# Designing an antibody Fv against a helix-turn-helix regulator

Our target is a helix-turn-helix transcriptional regulator from Cyanobacteriota: MEMIEKINYENRAKIFTALSDPTRLRLVDLLLSTDEISCSEIAEQLDISLSLSCHHLKVLTEAGLAKNYKKGQTRYYSLDRTILNSTLESLNSLIR

We start from this Fv, with its heavy chain (HC) and light chain (LC) each numbered sequentially: VH: QVQLQQSGPRLVRPSQTLSLTCAISGDSITSTGNFWSWIRQSPSRGLEWLGRTHFLLFQSNDYAVSVKSRITVNPDTSRNQFTLQLNSVTPEDTALYYCARLPFGRGRGFSAYFDYWGQGTLVTVSS VL: QSALTQPASVSGSPGQSITISCTGTSSDFRSTKYVNWYQQHPDKAPKVLLYENSKRASGVSSRFSGSKSGNTASLTISGLQAEDQADYHCSSILRFHYLVFGGGTKLTVL

Predicted structure:
């Protein structure tokens, strides 16, 4: 089995694992609707603790579904639409 | 152009279910990021957001706390419409009911506003 | 009761300026970034006037301006005209899953 093929299955598994949580699905909905948002803003919008918000964002980021950057002293997150879109498009084209 | 056409009974007896329909033309109910909402208006409470259905990652609903135990908003994708059901009504549910579209997605987010409204349906709850 | 408080009524004479306030409780505004304003004439659905606290919707006169400071948003109408007589509603998406309107303000032009 090629190393590239094993890595691709592991990356895909991380994506689906990251999406298998109700709070993270609501977080993705929020990220779909905003250009950028911080951990603290997400915590406030979803009425969850800051630590839980940052945990969920870390899970999404490690799966490649979110990216982040710093503006001043605040770290902002956004959805990586390319990875999400390619994952969902491949499934959609198979099931119509 | 987007139009929202409401229908449903205008008189409902106490303890029964209020049911209204909002038919959409000029847009699809499954258009990503639109919140398809129900709002009511009375002299004592003004405008009151009741709830919505929407399609983002998944189809989902959100309801105002004040009515959450009694409300259901159902999309009907085959007919391009959505309904309001409000159970166990009392005379305090007497109001002018509106459906409205709020385009939350595509980067608008928390700055979005209701851009299209139905014509309104005055529903009276009385014996 | 509404999470956003507006005065029930305000009045002014033609040519004057008036201001309508929209105040949230501290818990209601801890998360909100934006307030929208709607104008509603009798027997009509509301129509958006301002969004993002201060931006005018298409076709809205520059006589309408808005601001937000702390827990209070304000709508100011300068050069008051008879057709400004209407109800005015503030609104905010306070949480992803929670939207609220103010109680509404009836503006009378004397």
């Amino acid at each position: 089995m090629e190393m590239i093929e094993k890595i691709n299955y592991e990356n895909r598994a991380k994506i689906f694992t990251a999406l298998s949580d109700p709070t993270r699905l609501r977080l993705v909905d929020l990220l779909l609707s905003t250009d950028e948002i911080s951990c603290s803003e997400i915590a406030e919008q979803l009425d969850i603790s800051l630590s839980l918000s940052c945990h969920h964002l870390k899970v999404l980021t490690e799966a490649g579904l979110a990216k982040n950057y710093k503006k001043g002293q605040t770290r902002y997150y956004s959805l990586d639409r390319t990875i999400l879109n390619s994952t969902l498009e491949s499934l959609n084209s198979l099931i119509r | 152009q987007v139009q929202l056409q409401q229908s449903g009974p205008r008189l409902v007896r106490p303890s029964q279910t209020l049911s209204l329909t909002c038919a959409i033309s000029g847009d699809s109910i499954t258009s990503t990021g639109n919140f398809w909402s129900w709002i009511r208006q009375s002299p004592s409470r003004g405008l009151e957001w009741l709830g919505r259905t929407h399609f983002l990652l998944f189809q989902s609903n959100d309801y105002a706390v004040s009515v959450k135990s009694r409300i259901t908003v159902n999309p009907d994708t085959s007919r391009n419409q959505f309904t309001l059901q409000l159970n166990s009504v009392t005379p305090e549910d007497t109001a002018l009911y509106y459906c409205a579209r709020l385009p939350f997605g595509r980067g608008r987010g928390f700055s979005a506003y209701f851009d299209y409204w139905g014509q309104g349906t005055l529903v009276t709850v009385s014996s | 009761q509404s999470a956003l408080t507006q005065p029930a009524s305000v009045s002014g004479s033609p040519g004057q300026s008036i201001t309508i306030s929209c105040t949230g409780t501290s818990s209601d505004f801890r998360s909100t970034k934006y307030v929208n304003w709607y104008q509603q004439h009798p027997d009509k659905a509301p129509k958006v006037l301002l969004y993002e606290n201060s931006k005018r919707a298409s076709g809205v006169s520059s006589r309408f301006s808005g601001s937000k400071s702390g827990n209070t948003a304000s709508l100011t109408i300068s050069g008051l005209q008879a057709e400004d007589q209407a109800d005015y509603h503030c609104s905010s998406i306070l949480r992803f899953h929670y939207l609220v309107f103010g109680g509404g303000t009836k503006l009378t032009v004397l």

Every structure and binding effect here comes from a computer model's assessment of the interface, and none is measured.

## 1. LC R30Y+K33H+R95A

We begin by replacing three positively charged residues, whose contacts are unknown because the starting Fv cannot be placed reliably on the target. The candidate ranks worse. Its placement is also uncertain, so we have no structural explanation, and the starting design remains the parent, the best design so far.

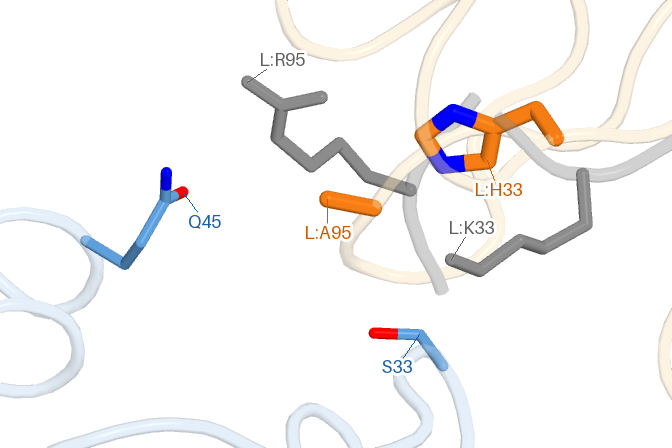
LC R95A and K33H near target S33 and Q45, with the parent overlaid on the candidate's pose; old side chains are gray, new ones orange and target residues blue. Each close-up shows one of several predicted models, with close polar atoms joined by dashes; the text goes by what most predictions agree on, which may be fewer bonds.

## 2. HC F58D+G107T and LC L94W

Next come an acid, a threonine and a large aromatic ring, again at positions with no known contacts. Predicted binding is reduced. There is still no dependable pose to interpret, and we keep the parent.

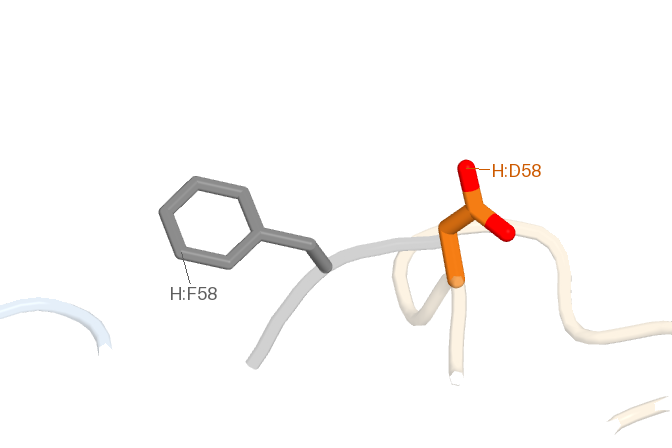
HC F58D, with the parent overlaid on the candidate's pose and no target residue close enough to draw.

## 3. HC N34A

Now a single mutation trims an asparagine in CDR-H1, its contacts unknown, to alanine. This candidate ranks better and becomes the parent. We now have a pose to read, yet HC A34 makes no consistent contact with the target. The effect is presumably indirect, perhaps through the shape of the loop.

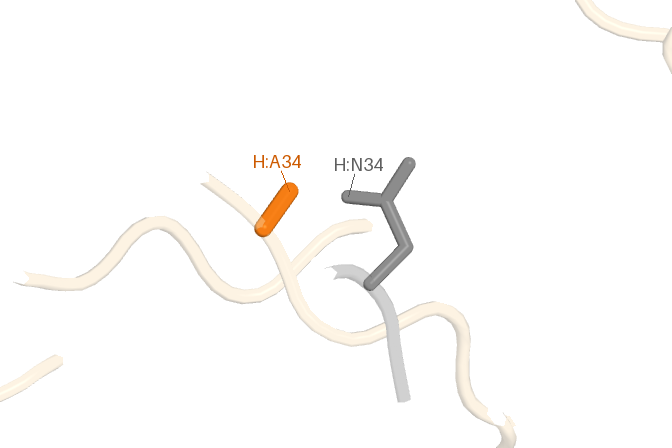
HC N34A, with no target residue within drawing distance.

## 4. LC L94T

LC L94, in CDR-L3, only grazes target Q45. What happens with a smaller, more polar threonine? Predicted affinity is far lower, and the pose becomes unreliable. So slight a contact hardly explains this; the leucine may instead support its own loop. It stays.

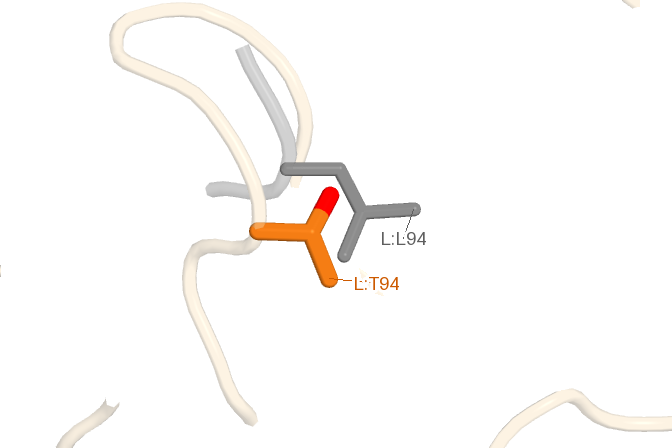
LC L94T, with no target residue near enough to show.

## 5. HC G107A+F110I and LC R95Y+F96R

Here both third loops change. The backbone of HC G107 hydrogen-bonds to target T34 and D35, and HC F110 rests against target L30, S33 and Q45. LC R95 lies against target D47, while LC F96 covers target D29, L30, Q45 and L46 and bonds to Q45 through its backbone.

The candidate ranks far worse, has no dependable pose and is dropped. Removing aromatic rings from the patch around target L30 is a plausible cause, but we cannot separate the four mutations.

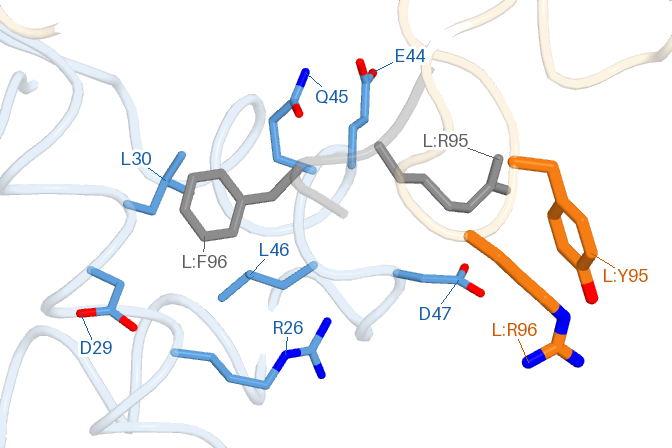
LC F96R and R95Y overlaid on the parent's pose, with target R26, D29, L30 and E44 through D47.

## 6. HC L56R+G105R+R106L and LC R30S

HC L56, in CDR-H2, sits against target D29 and L32. HC G105 brushes target S33 and T34, HC R106 brushes target D35, and LC R30 leans on target E44.

The combination is predicted to be severely damaging, and the placement becomes uncertain. Arginine may fit poorly where a leucine or a tiny glycine sat, though any of the four could be responsible. The parent stands.

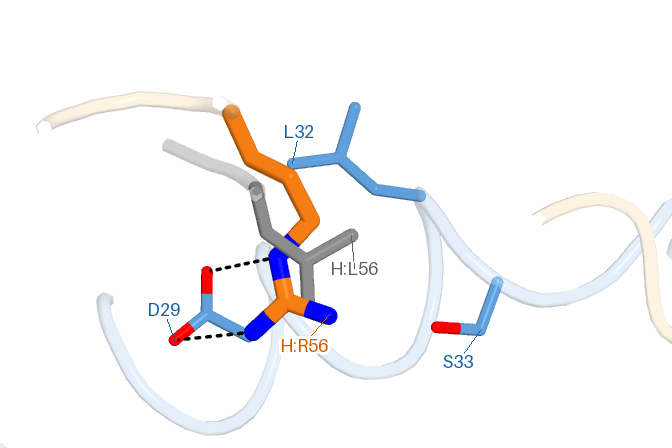
HC L56R beside target D29, L32 and S33.

## 7. HC F104I and LC R95K+F96L

These mutations preserve hydrophobicity or charge while changing shape. HC F104 contacts target S33, LC R95 meets target D47, and LC F96 occupies the patch around target L30 and Q45.

Predicted binding is greatly reduced, with no trustworthy pose, so we keep the parent. Perhaps these sites need the flat faces of phenylalanine and arginine, which branched side chains and lysine cannot supply.

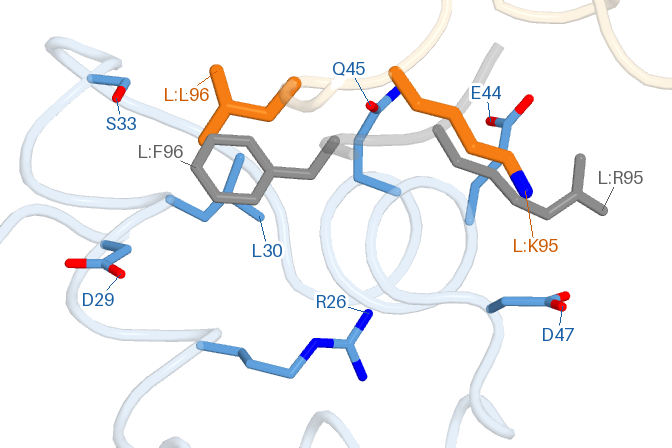
LC F96L and R95K among target residues including D29, L30, Q45 and D47.

## 8. HC R108F

HC R108, in CDR-H3, lies against target E36, K71 and Y76, forming a salt bridge with E36 but sitting near the like charge of K71. With phenylalanine here, the candidate ranks worse.

The ring finds no lasting contact, and HC G107 and G109 lose backbone hydrogen bonds to the target loop from T34 to E36. LC R95 gains a bond to the backbone of target E44, apparently too little compensation. Arginine seems to hold CDR-H3 against the target loop in this parent, and we retain it.

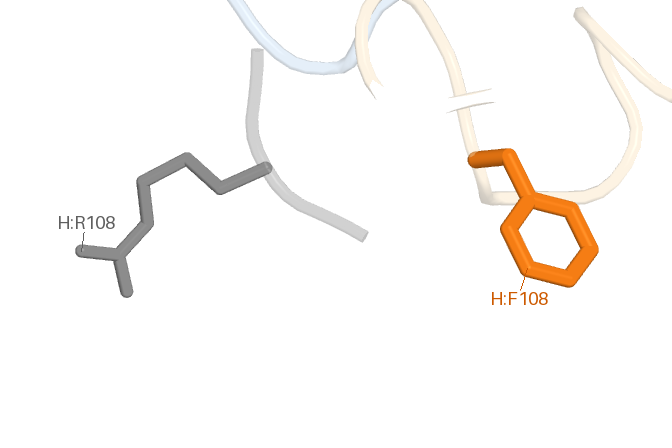
HC R108F, with the parent overlaid on the candidate's pose and no target residue in range.

## 9. HC L57N and LC T32Y+K33Q+R95S

HC L57 nestles against target V28 and L84, and its backbone bonds to target D29. In CDR-L1, LC T32 hydrogen-bonds to target E44, and LC K33 skims target E44 and Q45. LC R95 contacts target D47.

Predicted affinity is much lower, and no reliable pose remains. We may be paying for a polar amide on a hydrophobic patch, for less positive charge near an acidic surface, or for both. Nothing carries forward.

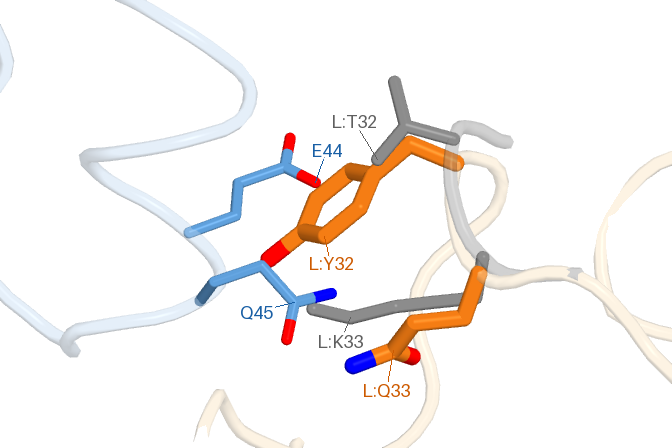
LC T32Y and K33Q overlaid on the parent's pose, near target E44 and Q45.

## 10. HC G109S+F110Y and LC H97D

HC G109 makes backbone hydrogen bonds to target T34 and E36, HC F110 rests on target L30, S33 and Q45, and LC H97 hydrogen-bonds to target R26. Predicted binding is improved, and this becomes the parent.

HC S109 now hydrogen-bonds to target S33 through both backbone and side chain. HC Y110 lies against target I37, E41 and Q45, with a hydrogen bond to E41, and LC D97 forms a salt bridge with target R26. Meanwhile, HC R108 loses its bridge to target E36 and its closeness to the charge of target K71. The new hydroxyls and charge pair plausibly outweigh that lost bridge, though no mutation can take sole credit.

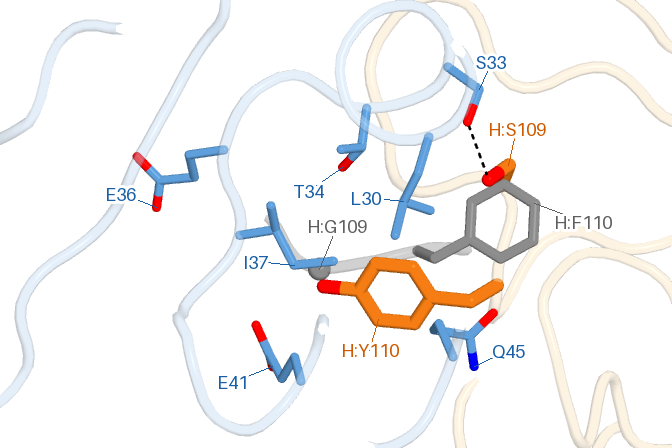
HC F110Y and G109S with target L30, S33, T34, E36, I37, E41 and Q45.

## 11. LC L94I

We return to LC L94, which lightly touches target E44 and Q45, and try its isomer. The mutation is predicted to be tolerated, ranking about the same, so the parent stays. Isoleucine keeps those faint contacts, and LC R30 gains a salt bridge to target D47 without evident benefit. Set beside threonine in the earlier parent, this suggests that hydrophobic bulk matters here more than branching.

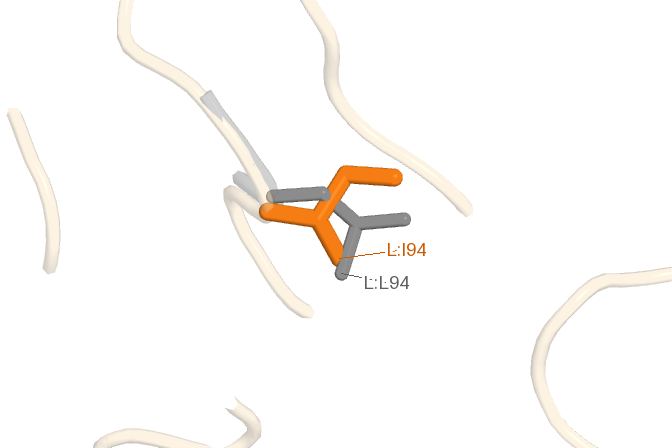
LC L94I, with no target residue close enough to appear.

## 12. HC L56F and LC L94V+R95W

Aromatic rings replace HC L56, which contacts target D29 and L32, and LC R95, now against target Q45 and D47. LC L94, at the fringe of target E44 and Q45, shrinks to valine.

This candidate ranks far worse and cannot be placed with confidence. The rings may crowd their sites, or valine may be too small to support the loop. We discard all three mutations.

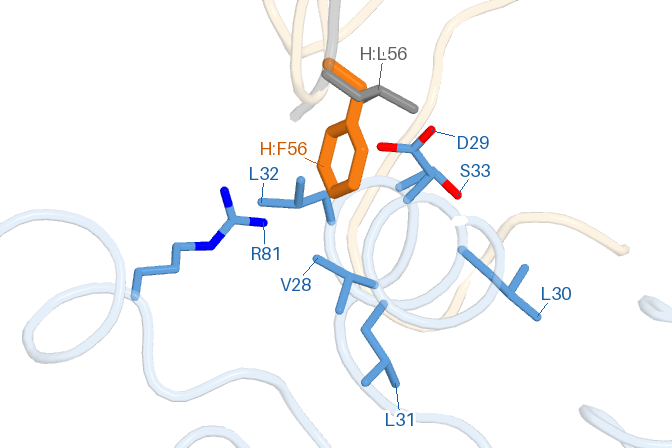
HC L56F overlaid on the parent's pose, with target V28 through S33 and R81.

## 13. HC F35L+Y110F and LC F96I

HC F35 just reaches target S33. HC Y110 contacts target I37, E41 and Q45, hydrogen-bonding to E41, and LC F96 spans target R26, D29, L30 and Q45.

Predicted binding is sharply reduced, the pose is uncertain, and the parent stands. An earlier parent held its pose with HC F110, so suspicion falls more on the rings lost at LC F96 and HC F35, although neither is tested alone.

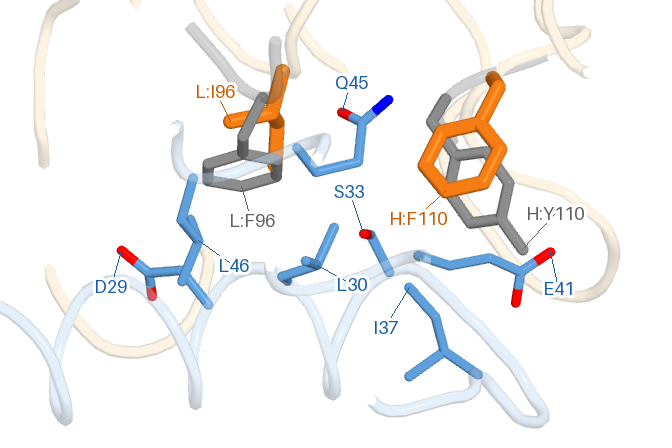
LC F96I and HC Y110F among target residues including L30, I37, E41 and Q45.

## 14. LC R95N

Now LC R95, lying against target Q45 and D47, changes by itself to a short, neutral asparagine. The mutation is predicted to be highly damaging and leaves no dependable pose, so arginine stays.

Its reach and positive charge probably suit this acidic region. That fits the losses with alanine, tyrosine, serine and tryptophan, while the loss with lysine hints that shape matters too. Remember, though, that all of those came with other mutations.

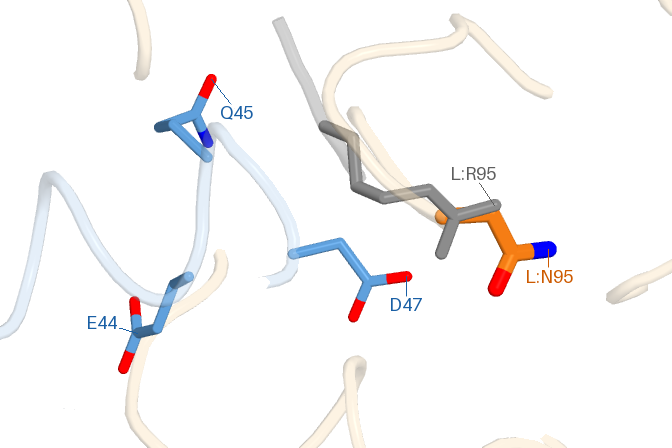
LC R95N overlaid on the parent's pose, near target E44, Q45 and D47.

## 15. HC S31N and LC T32I+I93T+L94I

In this parent, HC S31 and LC T32 have no persistent target contact. LC I93 grazes target Q45, and LC L94 grazes target E44 and Q45. Predicted affinity is higher, and we adopt all four mutations.

The new residues themselves touch little: LC T93 brushes target Q45, and LC I94 brushes target E44. Elsewhere, HC Y110 trades contact with target E41 for L30, LC R30 gains a hydrogen bond to the backbone of target I48, and HC G107 loses its bond to the backbone of target D35. The benefit may come from loops settling differently. Since LC L94I alone is neutral, at least one of the other mutations probably contributes.

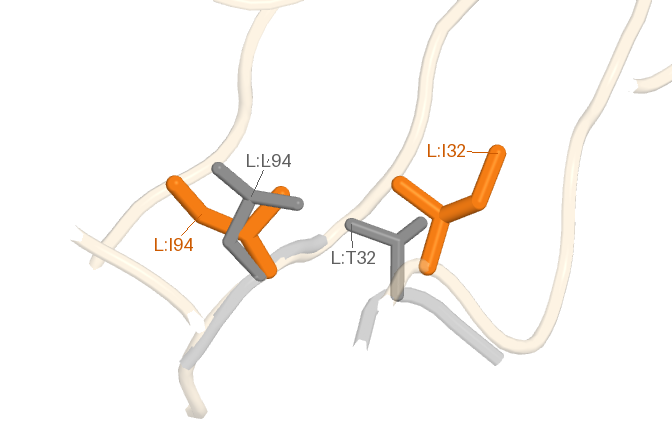
LC L94I and T32I, with no target residue near enough to draw.

## The resulting design

Candidate 15 is the best overall and ranks far better than the start. It carries HC S31N+N34A+G109S+F110Y and LC T32I+I93T+L94I+H97D.

Here is its sequence: VH: QVQLQQSGPRLVRPSQTLSLTCAISGDSITNTGAFWSWIRQSPSRGLEWLGRTHFLLFQSNDYAVSVKSRITVNPDTSRNQFTLQLNSVTPEDTALYYCARLPFGRGRSYSAYFDYWGQGTLVTVSS VL: QSALTQPASVSGSPGQSITISCTGTSSDFRSIKYVNWYQQHPDKAPKVLLYENSKRASGVSSRFSGSKSGNTASLTISGLQAEDQADYHCSSTIRFDYLVFGGGTKLTVL

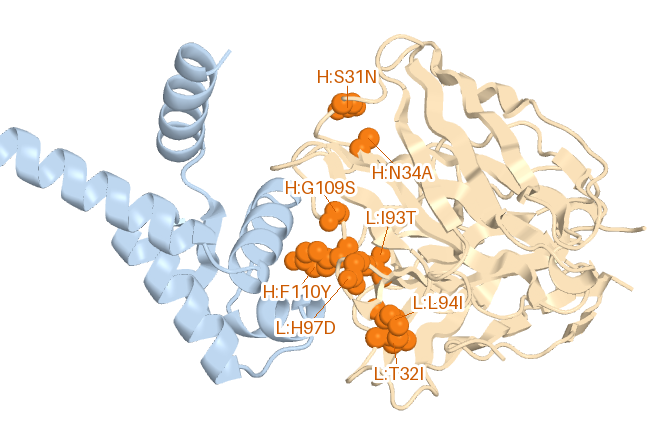
The whole final complex, with the target pale blue, the binder pale orange and side chains that differ from the start as orange spheres.

## What this target wants from a binder

At the center, the predictions favor aromatic rings: LC F96 and HC Y110 around target L30 and Q45, and HC F104 on target S33, where the small, polar HC S109 adds hydrogen bonds. Alongside, they favor leucines, with HC L56 on target D29 and L32, and HC L57 on target V28 and L84. These preferences rest on contacts and combined mutations.

Along the acidic stretch, they favor positive side chains. LC K33 forms a salt bridge with target E41, and LC R30 forms one with target D47 while bonding to the backbone of target A43 and I48. LC R95, also against target D47, has the most direct support. Positions with little or no contact matter too: the predictions prefer HC A34, and leucine or isoleucine at LC 94.

They argue against replacing LC R95, removing the central rings, changing the CDR-H2 leucines, or putting a small polar residue at LC 94.